The binder covered a patch of a Chitinophagaceae response regulator formed by a helix, a neighboring loop and the start of another helix. Complexes of target and binder were modeled, so every structure and binding outcome here is a prediction, not a measurement.

Target: MKKIILVEDDAAIRDVFSMALDPEKYEVLTYERGDSLLAGQTEVPDLFVLDKSIAGSNGLDICRFIKKSQQYHLVPVVILSASPDIVTSARQAGADDTITKPFTLKTLRTVIEKYTTQQG

Starting binder: MKPLKEEDRKLLLSKLKKVVKSSGIVESEEEAEEFEEYMKRVLESVEIADEEDLETVIRFFEAFLAKKHSAGSKKRKPFFKIMREIYKELQQ

In silico complex, binder last:
Amino acid sequence: MKKIILVEDDAAIRDVFSMALDPEKYEVLTYERGDSLLAGQTEVPDLFVLDKSIAGSNGLDICRFIKKSQQYHLVPVVILSASPDIVTSARQAGADDTITKPFTLKTLRTVIEKYTTQQG
Amino acid sequence: MKPLKEEDRKLLLSKLKKVVKSSGIVESEEEAEEFEEYMKRVLESVEIADEEDLETVIRFFEAFLAKKHSAGSKKRKPFFKIMREIYKELQQ
């Protein structure tokens, strides 16, 4: 069972992640805000997925925190964004990949599998 | 089978909004607005590449209605039949 932490304030997108991924393979832990993560209070997942636009914070700032954190820095980070222009900014923040909205469910599942099954 | 482009997803949403109140799946203007906003957010985020994706999106909408407006409504099947019909029209 792989753990995914999703930080996303949109209930519809949280539903997509909770319902579109195989519950036999993935446990999706959703957070509306980055506060607990920034305080170091979340468990260490196998993958972080961060919406770029989160209430009260910027997903890229959370990504930068993760990549400098002794606790979390080895965990891959995927950024969700409505704009394909995010790729450069996400890379500069240290993100491992991006998913642009709108996305197909196949793309979602493919990216999740890519970053939860790799050893390397 | 052809993925629904942004214009088609917007048209799907627009047509569904016209029947939300008359369908009886919600009981108030406030409930209609909540469901319409949820549909909008899903359709803005998820592409519908084929019929399997359509059925998955229908499951998102059904789960939302069951949670918020769960009084055992039998009216969801007719509503989602309309949604499937609109999808077929958009494929032509």
């Amino acid at each position: 069972m792989k753990k995914i932490i999703l930080v996303e304030d949109d209930a519809a997108i949280r539903d997509v992640f909770s319902m579109a991924l195989d519950p036999e393979k993935y446990e999706v832990l959703t957070y509306e805000r980055g506060d607990s993560l920034l305080a170091g209070q979340t468990e260490v997942p196998d993958l972080f997925v961060l919406d770029k636009s989160i209430a009260g914070s910027n997903g890229l700032d959370i990504c930068r925190f993760i990549k400098k954190s002794q606790q979390y820095h080895l965990v891959p980070v995927v950024i969700l964004s409505a704009s394909p222009d995010i790729v450069t900014s996400a890379r500069q923040a240290g993100a491992d990949d991006t998913i642009t909205k709108p996305f197909t469910l196949k793309t979602l599942r493919t990216v999740i599998e890519k970053y939860t099954t790799q050893q390397g | 089978m052809k993925p629904l482009k942004e214009e088609d997803r917007k048209l799907l949403l627009s047509k569904l909004k016209k029947v939300v109140k008359s369908s009886g799946i919600v009981e108030s203007e406030e409930e209609a607005e909540e469901f319409e906003e949820y549909m909008k957010r899903v359709l803005e985020s998820v592409e519908i590449a084929d019929e399997e994706d359509l059925e998955t999106v229908i499951r998102f909408f059904e789960a939302f209605l069951a949670k918020k407006h769960s009084a055992g409504s039998k009216k969801r099947k007719p509503f989602f039949k309309i949604m499937r019909e609109i999808y077929k029209e958009l494929q032509q």

Each design was built on, and compared with, the best binder so far, called the template.

## Design 1

Alanine went in place of Ser45, which touched target Ile13 and made a backbone hydrogen bond with target Phe103, and histidine in place of Ala63, beside target Met19. Afterward, the binder was predicted to hold on more tightly, and it became the template. Those contacts persisted, while binder Val46 gained target Phe103 and binder Asp53 gained target Leu105. Alanine may suit its nonpolar neighbor, or histidine may cover Met19 better.

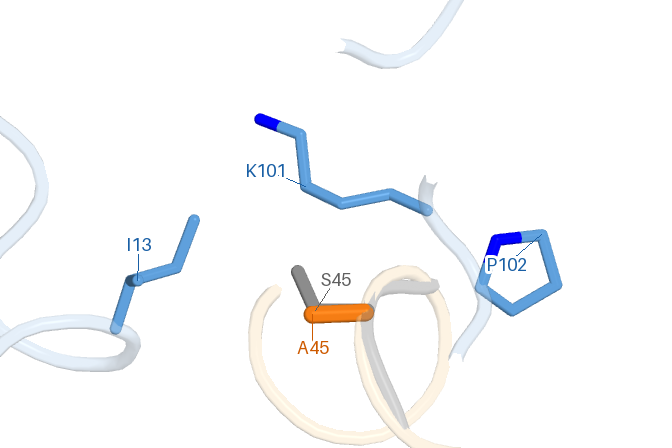
Alanine in place of Ser45 near target Ile13, Lys101 and Pro102, with the old side chain gray, the new orange and target residues blue. Each close-up shows one of several predicted models, with close polar atoms joined by dashes; a bond that most other predictions lack is treated as absent in the text.

## Design 2

Aspartate went in place of Glu44, which grazed target Pro102, and lysine in place of Glu52, which had no stable contact. With these included, predicted binding tracked the template closely, and the template stayed. Both positions remained peripheral, probably explaining their tolerance.

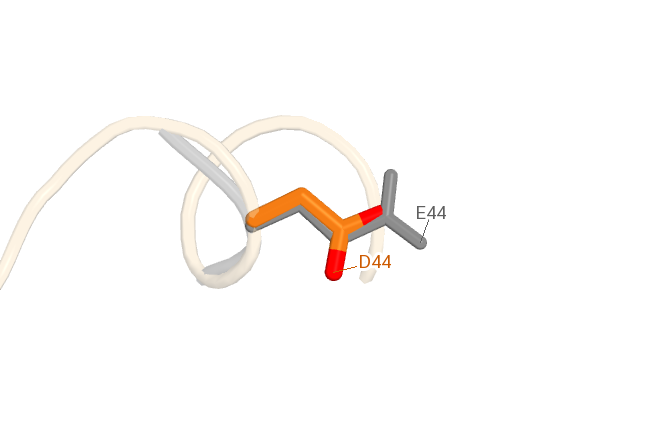
Aspartate in place of Glu44, with no target residue close enough to show.

## Design 3

Glutamate went in place of Asp53, beside target Leu105, and proline in place of Phe60, which lay on target Val16 and Met19. The predicted effect was strongly affinity-reducing. Glu53 hydrogen-bonded to the target backbone and Pro60 kept the old partners, but proline lacks a backbone amide hydrogen and may have destabilized the binder's third helix.

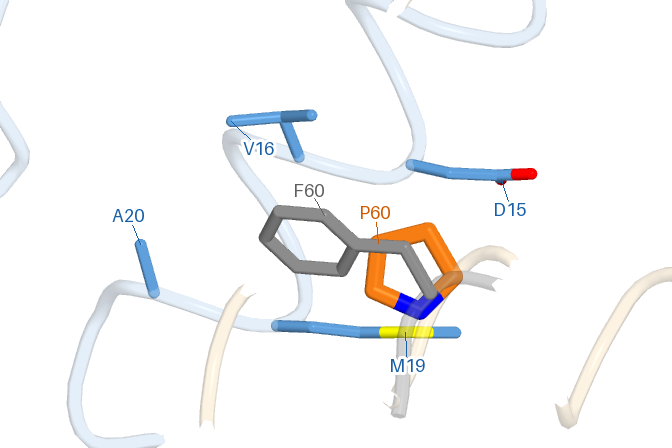
Proline in place of Phe60, near target Asp15, Val16, Met19 and Ala20.

## Design 4

Alanine went in place of Glu47, which lay along target Pro102 to Thr104, glutamate in place of Ala49, and alanine in place of Pro78; the latter two had no lasting contacts. The changes left predicted affinity essentially unaltered and were not kept. Glu49 reached target Thr104. Ala47 retained the backbone hydrogen bond to target Phe103, which needs no particular side chain.

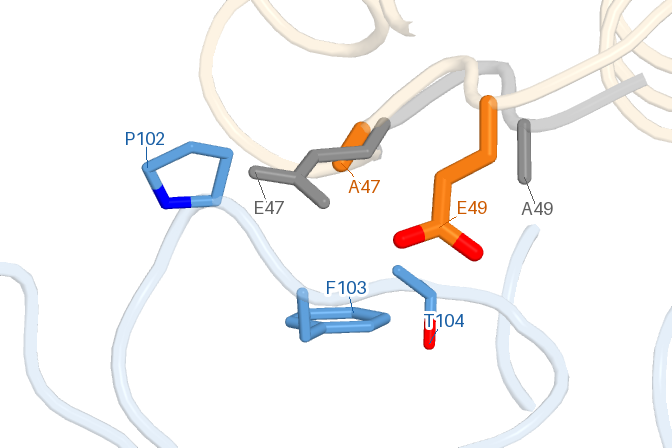
Alanine in place of Glu47 and glutamate in place of Ala49, near target Pro102, Phe103 and Thr104.

## Design 5

Leucine went in place of both Asp53, beside target Leu105, and Lys67, which brushed target Asp15. With these in place, the modeled binder engaged the target far worse than the template. Leu53 made no stable contact, and binder Arg9 and Glu47 lost packing against the target loop, suggesting a shifted pose.

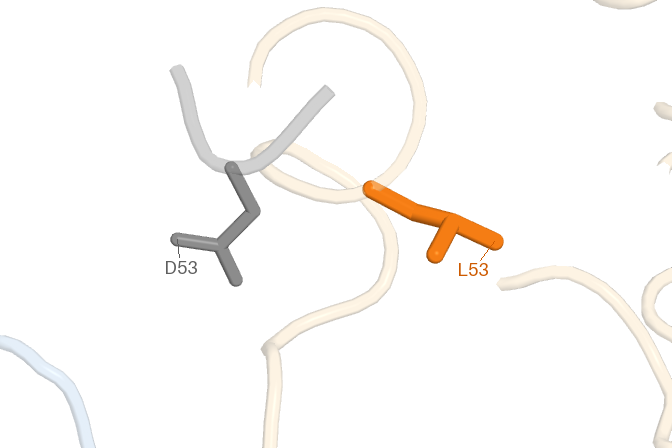
Leucine in place of Asp53, with the old binder overlaid on the new pose and no target residue close enough to show.

## Design 6

Lysine went in place of Arg9, on target Pro102; isoleucine in place of Val46, against target Val16, Phe103 and Leu105; and threonine in place of Arg59, which skimmed target Met19. Afterward, the predicted hold was much looser. Ile46 kept only Val16, and Lys9 hardly reached Pro102. Even conservative substitutions apparently disturbed the fit.

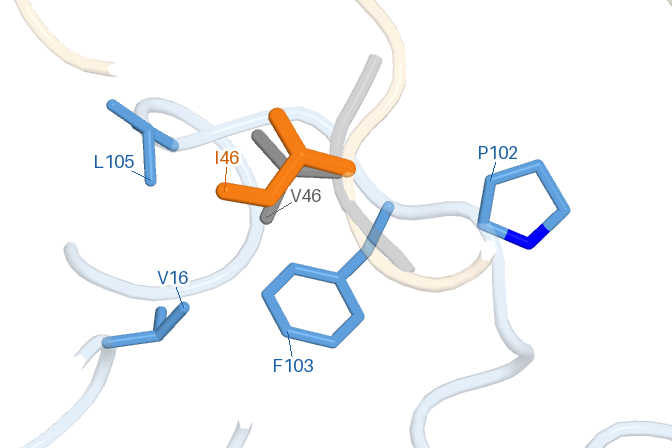
Isoleucine in place of Val46, near target Val16, Pro102, Phe103 and Leu105.

## Design 7

Lysine went in place of Tyr38, which touched target Ala12 and hydrogen-bonded to Asp15. Glutamate went in place of Ala45 and phenylalanine in place of Val46, both between the target's helix and loop. With these included, the binder was predicted to underperform the template badly. Lys38 lost the hydrogen bond. Glu45 formed a salt bridge with target Lys101 but approached target Glu8 and Asp51, inviting repulsion, and Phe46 may have crowded the site.

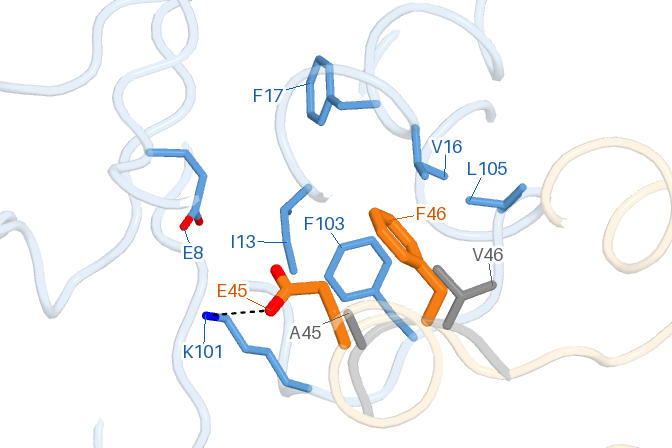
Glutamate in place of Ala45 and phenylalanine in place of Val46, near target Glu8, Ile13, Val16, Lys101 and Phe103.

## Design 8

Leucine went in place of Arg41, on target Asp10; methionine in place of Glu47, along the target loop; and alanine in place of Asp53, beside target Leu105. The set was predicted to be sharply affinity-reducing. Leu41 moved to target Ala12, Met47 kept the backbone bond, and Ala53 scarcely reached Leu105. Depriving Asp10 of a polar neighbor may have contributed.

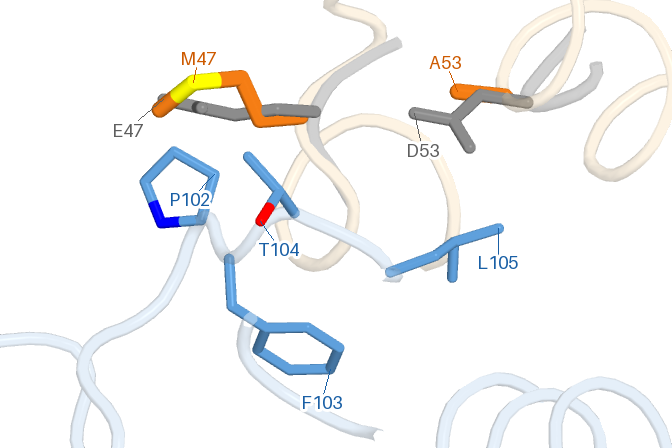
Methionine in place of Glu47 and alanine in place of Asp53, near target Pro102, Phe103, Thr104 and Leu105.

## Design 9

Leucine went in place of both Val42, which grazed target Ala12, and Phe60, on target Val16 and Met19. Predicted affinity hardly changed, and the template stayed. Leu42 settled against Ala12, and Leu60 covered Val16, Met19 and Asp15, suggesting that this nonpolar patch did not require an aromatic ring.

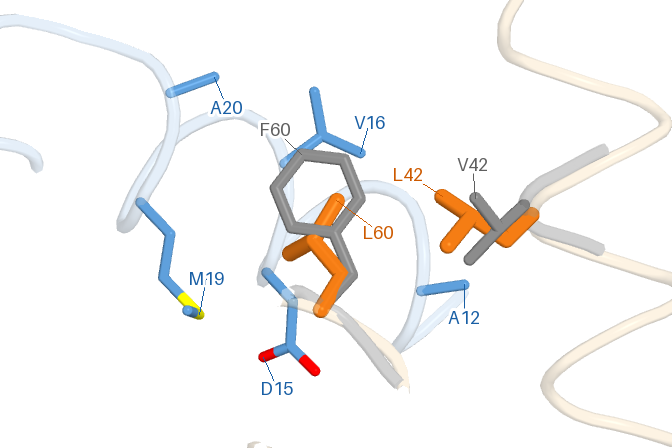
Leucines in place of Val42 and Phe60, near target Ala12, Asp15, Val16 and Met19.

## Design 10

Glycine went in place of Glu47, along the target loop, and lysine in place of the noncontacting Glu52. With both in place, the target was predicted to be engaged worse than by the template. Gly47 kept only its backbone bond, and binder Val46 lost target Phe103. Reduced packing may have contributed, though the contacts did not settle the cause.

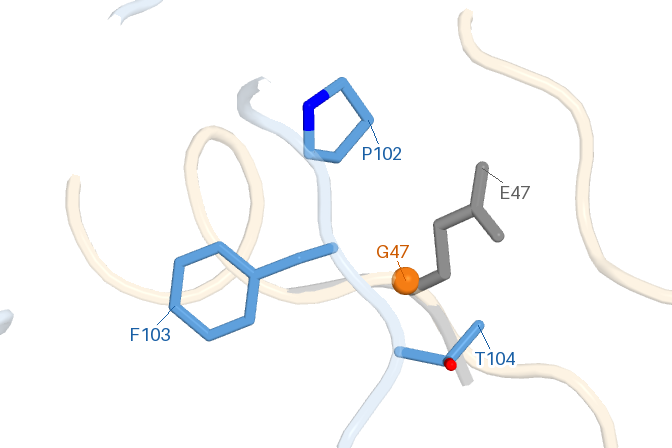
Glycine in place of Glu47, near target Pro102, Phe103 and Thr104.

## Design 11

Alanine went in place of the noncontacting Glu7, serine in place of Arg41, on target Asp10, and serine in place of Thr56, on target Leu105. Afterward, the binder was predicted to hold on more tightly, and it became the template. Ser41 hydrogen-bonded to Asp10, while Ser56 and binder Asp53 only brushed Leu105. A short hydroxyl donor plausibly suited the carboxylate, though no substitution was tested alone.

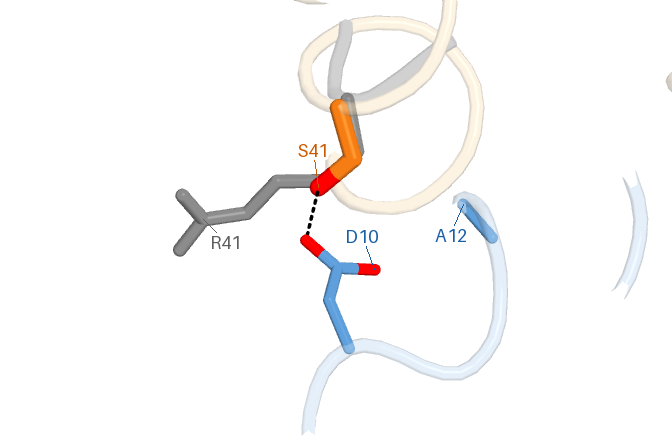
Serine in place of Arg41, near target Asp10 and Ala12.

## Design 12

Leucine went in place of Arg9, on target Pro102; isoleucine in place of Ala45, against target Ile13 and Lys101; and leucine in place of His63, on target Met19. With these included, predicted binding fell far below the template's. Leu63 kept Met19, but Leu9 lost contact and binder Ser41 lost its hydrogen bond. Branched Ile45 may have wedged the surfaces apart.

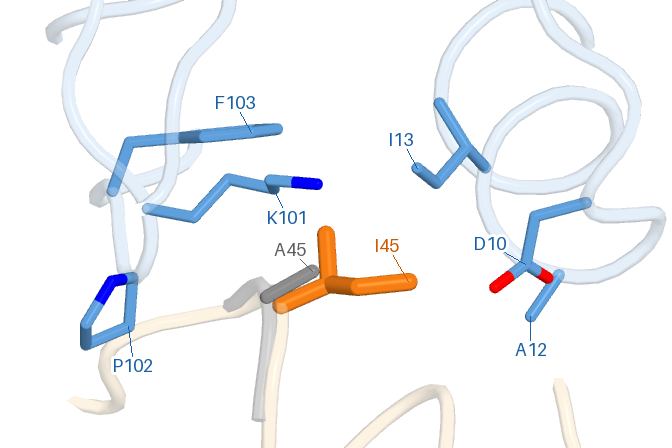
Isoleucine in place of Ala45, near target Ala12, Ile13, Lys101 and Phe103.

## Design 13

Isoleucine went in place of Leu11, which had no stable contact, and aspartate in place of Glu44, which skimmed target Lys101 and Pro102. The pair was predicted to be affinity-neutral and was not kept. Their contacts were unchanged, consistent with positions outside the interface core.

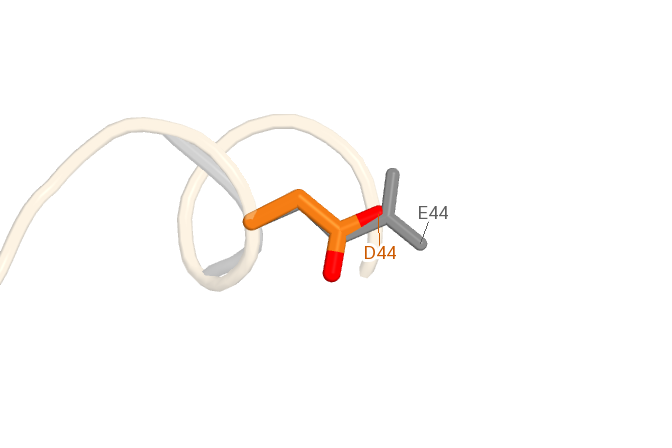
Aspartate in place of Glu44, with no target residue near enough to draw.

## Design 14

Tyrosine went in place of Ser41, hydrogen-bonded to target Asp10, and methionine in place of both Ala45 and Val46, between the target's helix and loop. The changes greatly decreased predicted affinity. Tyr41 touched Asp10 without the hydrogen bond. The methionines kept nonpolar partners, but the added bulk probably fitted poorly.

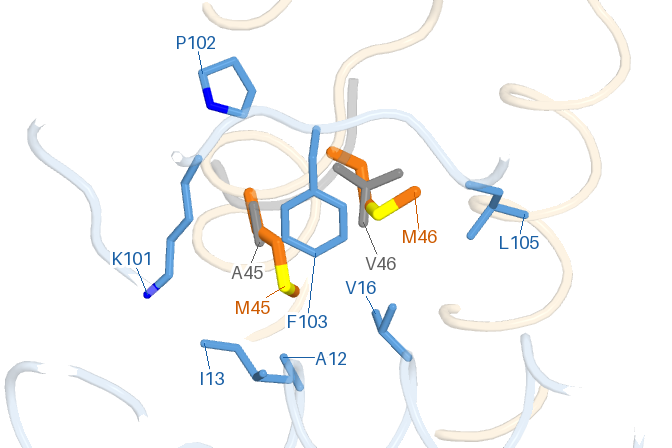
Methionines in place of Ala45 and Val46, near target Ile13, Val16, Phe103 and Leu105.

## Design 15

Tryptophan went in place of both Val46, against target Val16, Phe103 and Leu105, and Asp53, which grazed Leu105. With these in place, modeled engagement was far worse than the template's. No reliable binding arrangement emerged, so contacts could not be assigned. The large rings perhaps could not be accommodated.

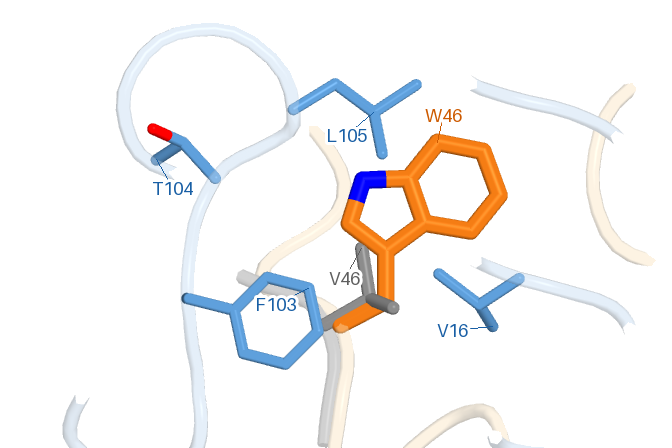
Tryptophan in place of Val46, near target Val16, Phe103, Thr104 and Leu105.

## Design 16

Glycine went in place of Glu47, which touched target Thr104 and bonded to the Phe103 backbone, and asparagine in place of the noncontacting Ser70. Afterward, the predicted hold was about as tight as that of the template, which stayed. Gly47 again kept only the backbone bond. This template's Glu47 had less packing to lose, perhaps explaining the contrast with design 10.

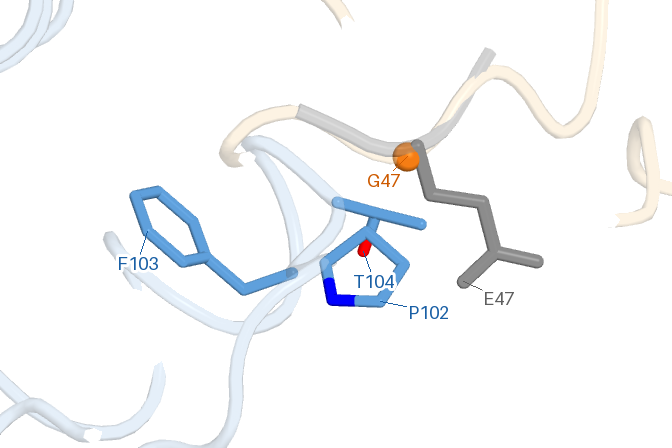
Glycine in place of Glu47, beside target Pro102, Phe103 and Thr104.

## Design 17

Phenylalanine went in place of Ala45, against target Ile13 and Lys101; glutamine in place of Glu47, on target Thr104; and glutamine in place of Lys67, which brushed target Asp15. With these included, the binder was predicted to underperform the template. Gln47 packed more broadly, Gln67 lost contact, and binder Val46 lost target Phe103. Phe45 kept its partners, but its bulk may have displaced Val46.

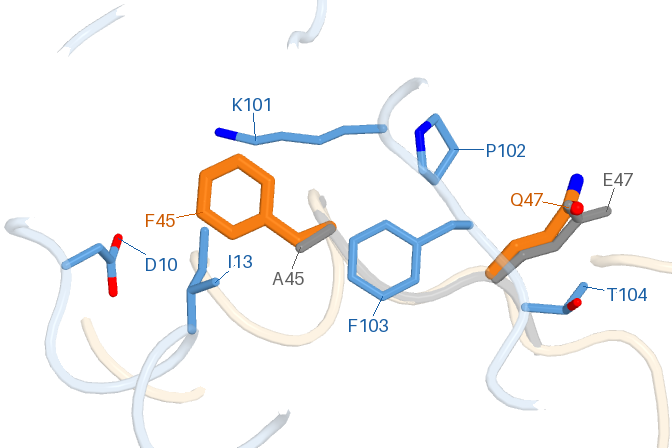
Phenylalanine in place of Ala45 and glutamine in place of Glu47, near target Ile13, Lys101, Phe103 and Thr104.

## What the predictions favor

Design 11, which also carried the substitutions of design 1, was the best overall. It had a confidently modeled interface and far better predicted binding than the starting binder.

Final binder: MKPLKEADRKLLLSKLKKVVKSSGIVESEEEAEEFEEYMKSVLEAVEIADEEDLESVIRFFEHFLAKKHSAGSKKRKPFFKIMREIYKELQQ

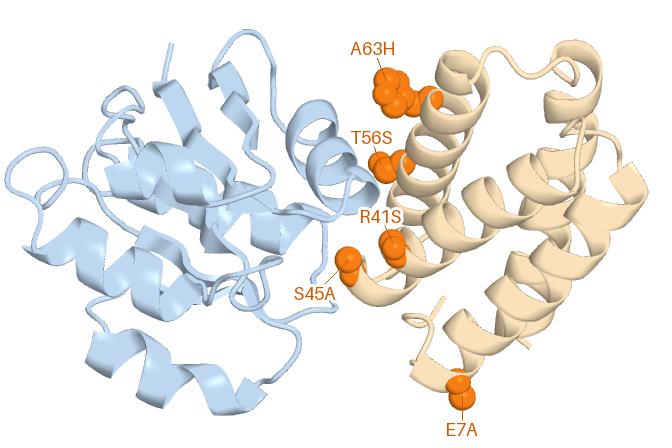
The final complex, with the target pale blue, the binder pale orange and side chains differing from the start as orange spheres.

The predictions favored a compact center: alanine at binder position 45 against target Ile13, valine at 46 against target Val16, Phe103 and Leu105, and backbone hydrogen bonds from 45 and 47 to Phe103. Binder Phe60, or possibly leucine, covered target Val16 and Met19, with His63 also on Met19. At the edges, the favored arrangement paired binder Ser41 with target Asp10, Tyr38 with Asp15, and Arg9 with Pro102. Binder position 44 was tolerant, as 47 sometimes was.

The predictions disfavored bulk at 45 or 46, negative charge at 45, proline at 60, and replacing Arg9, Tyr38 or Asp53. These substitutions always came with others, so their individual costs remained uncertain.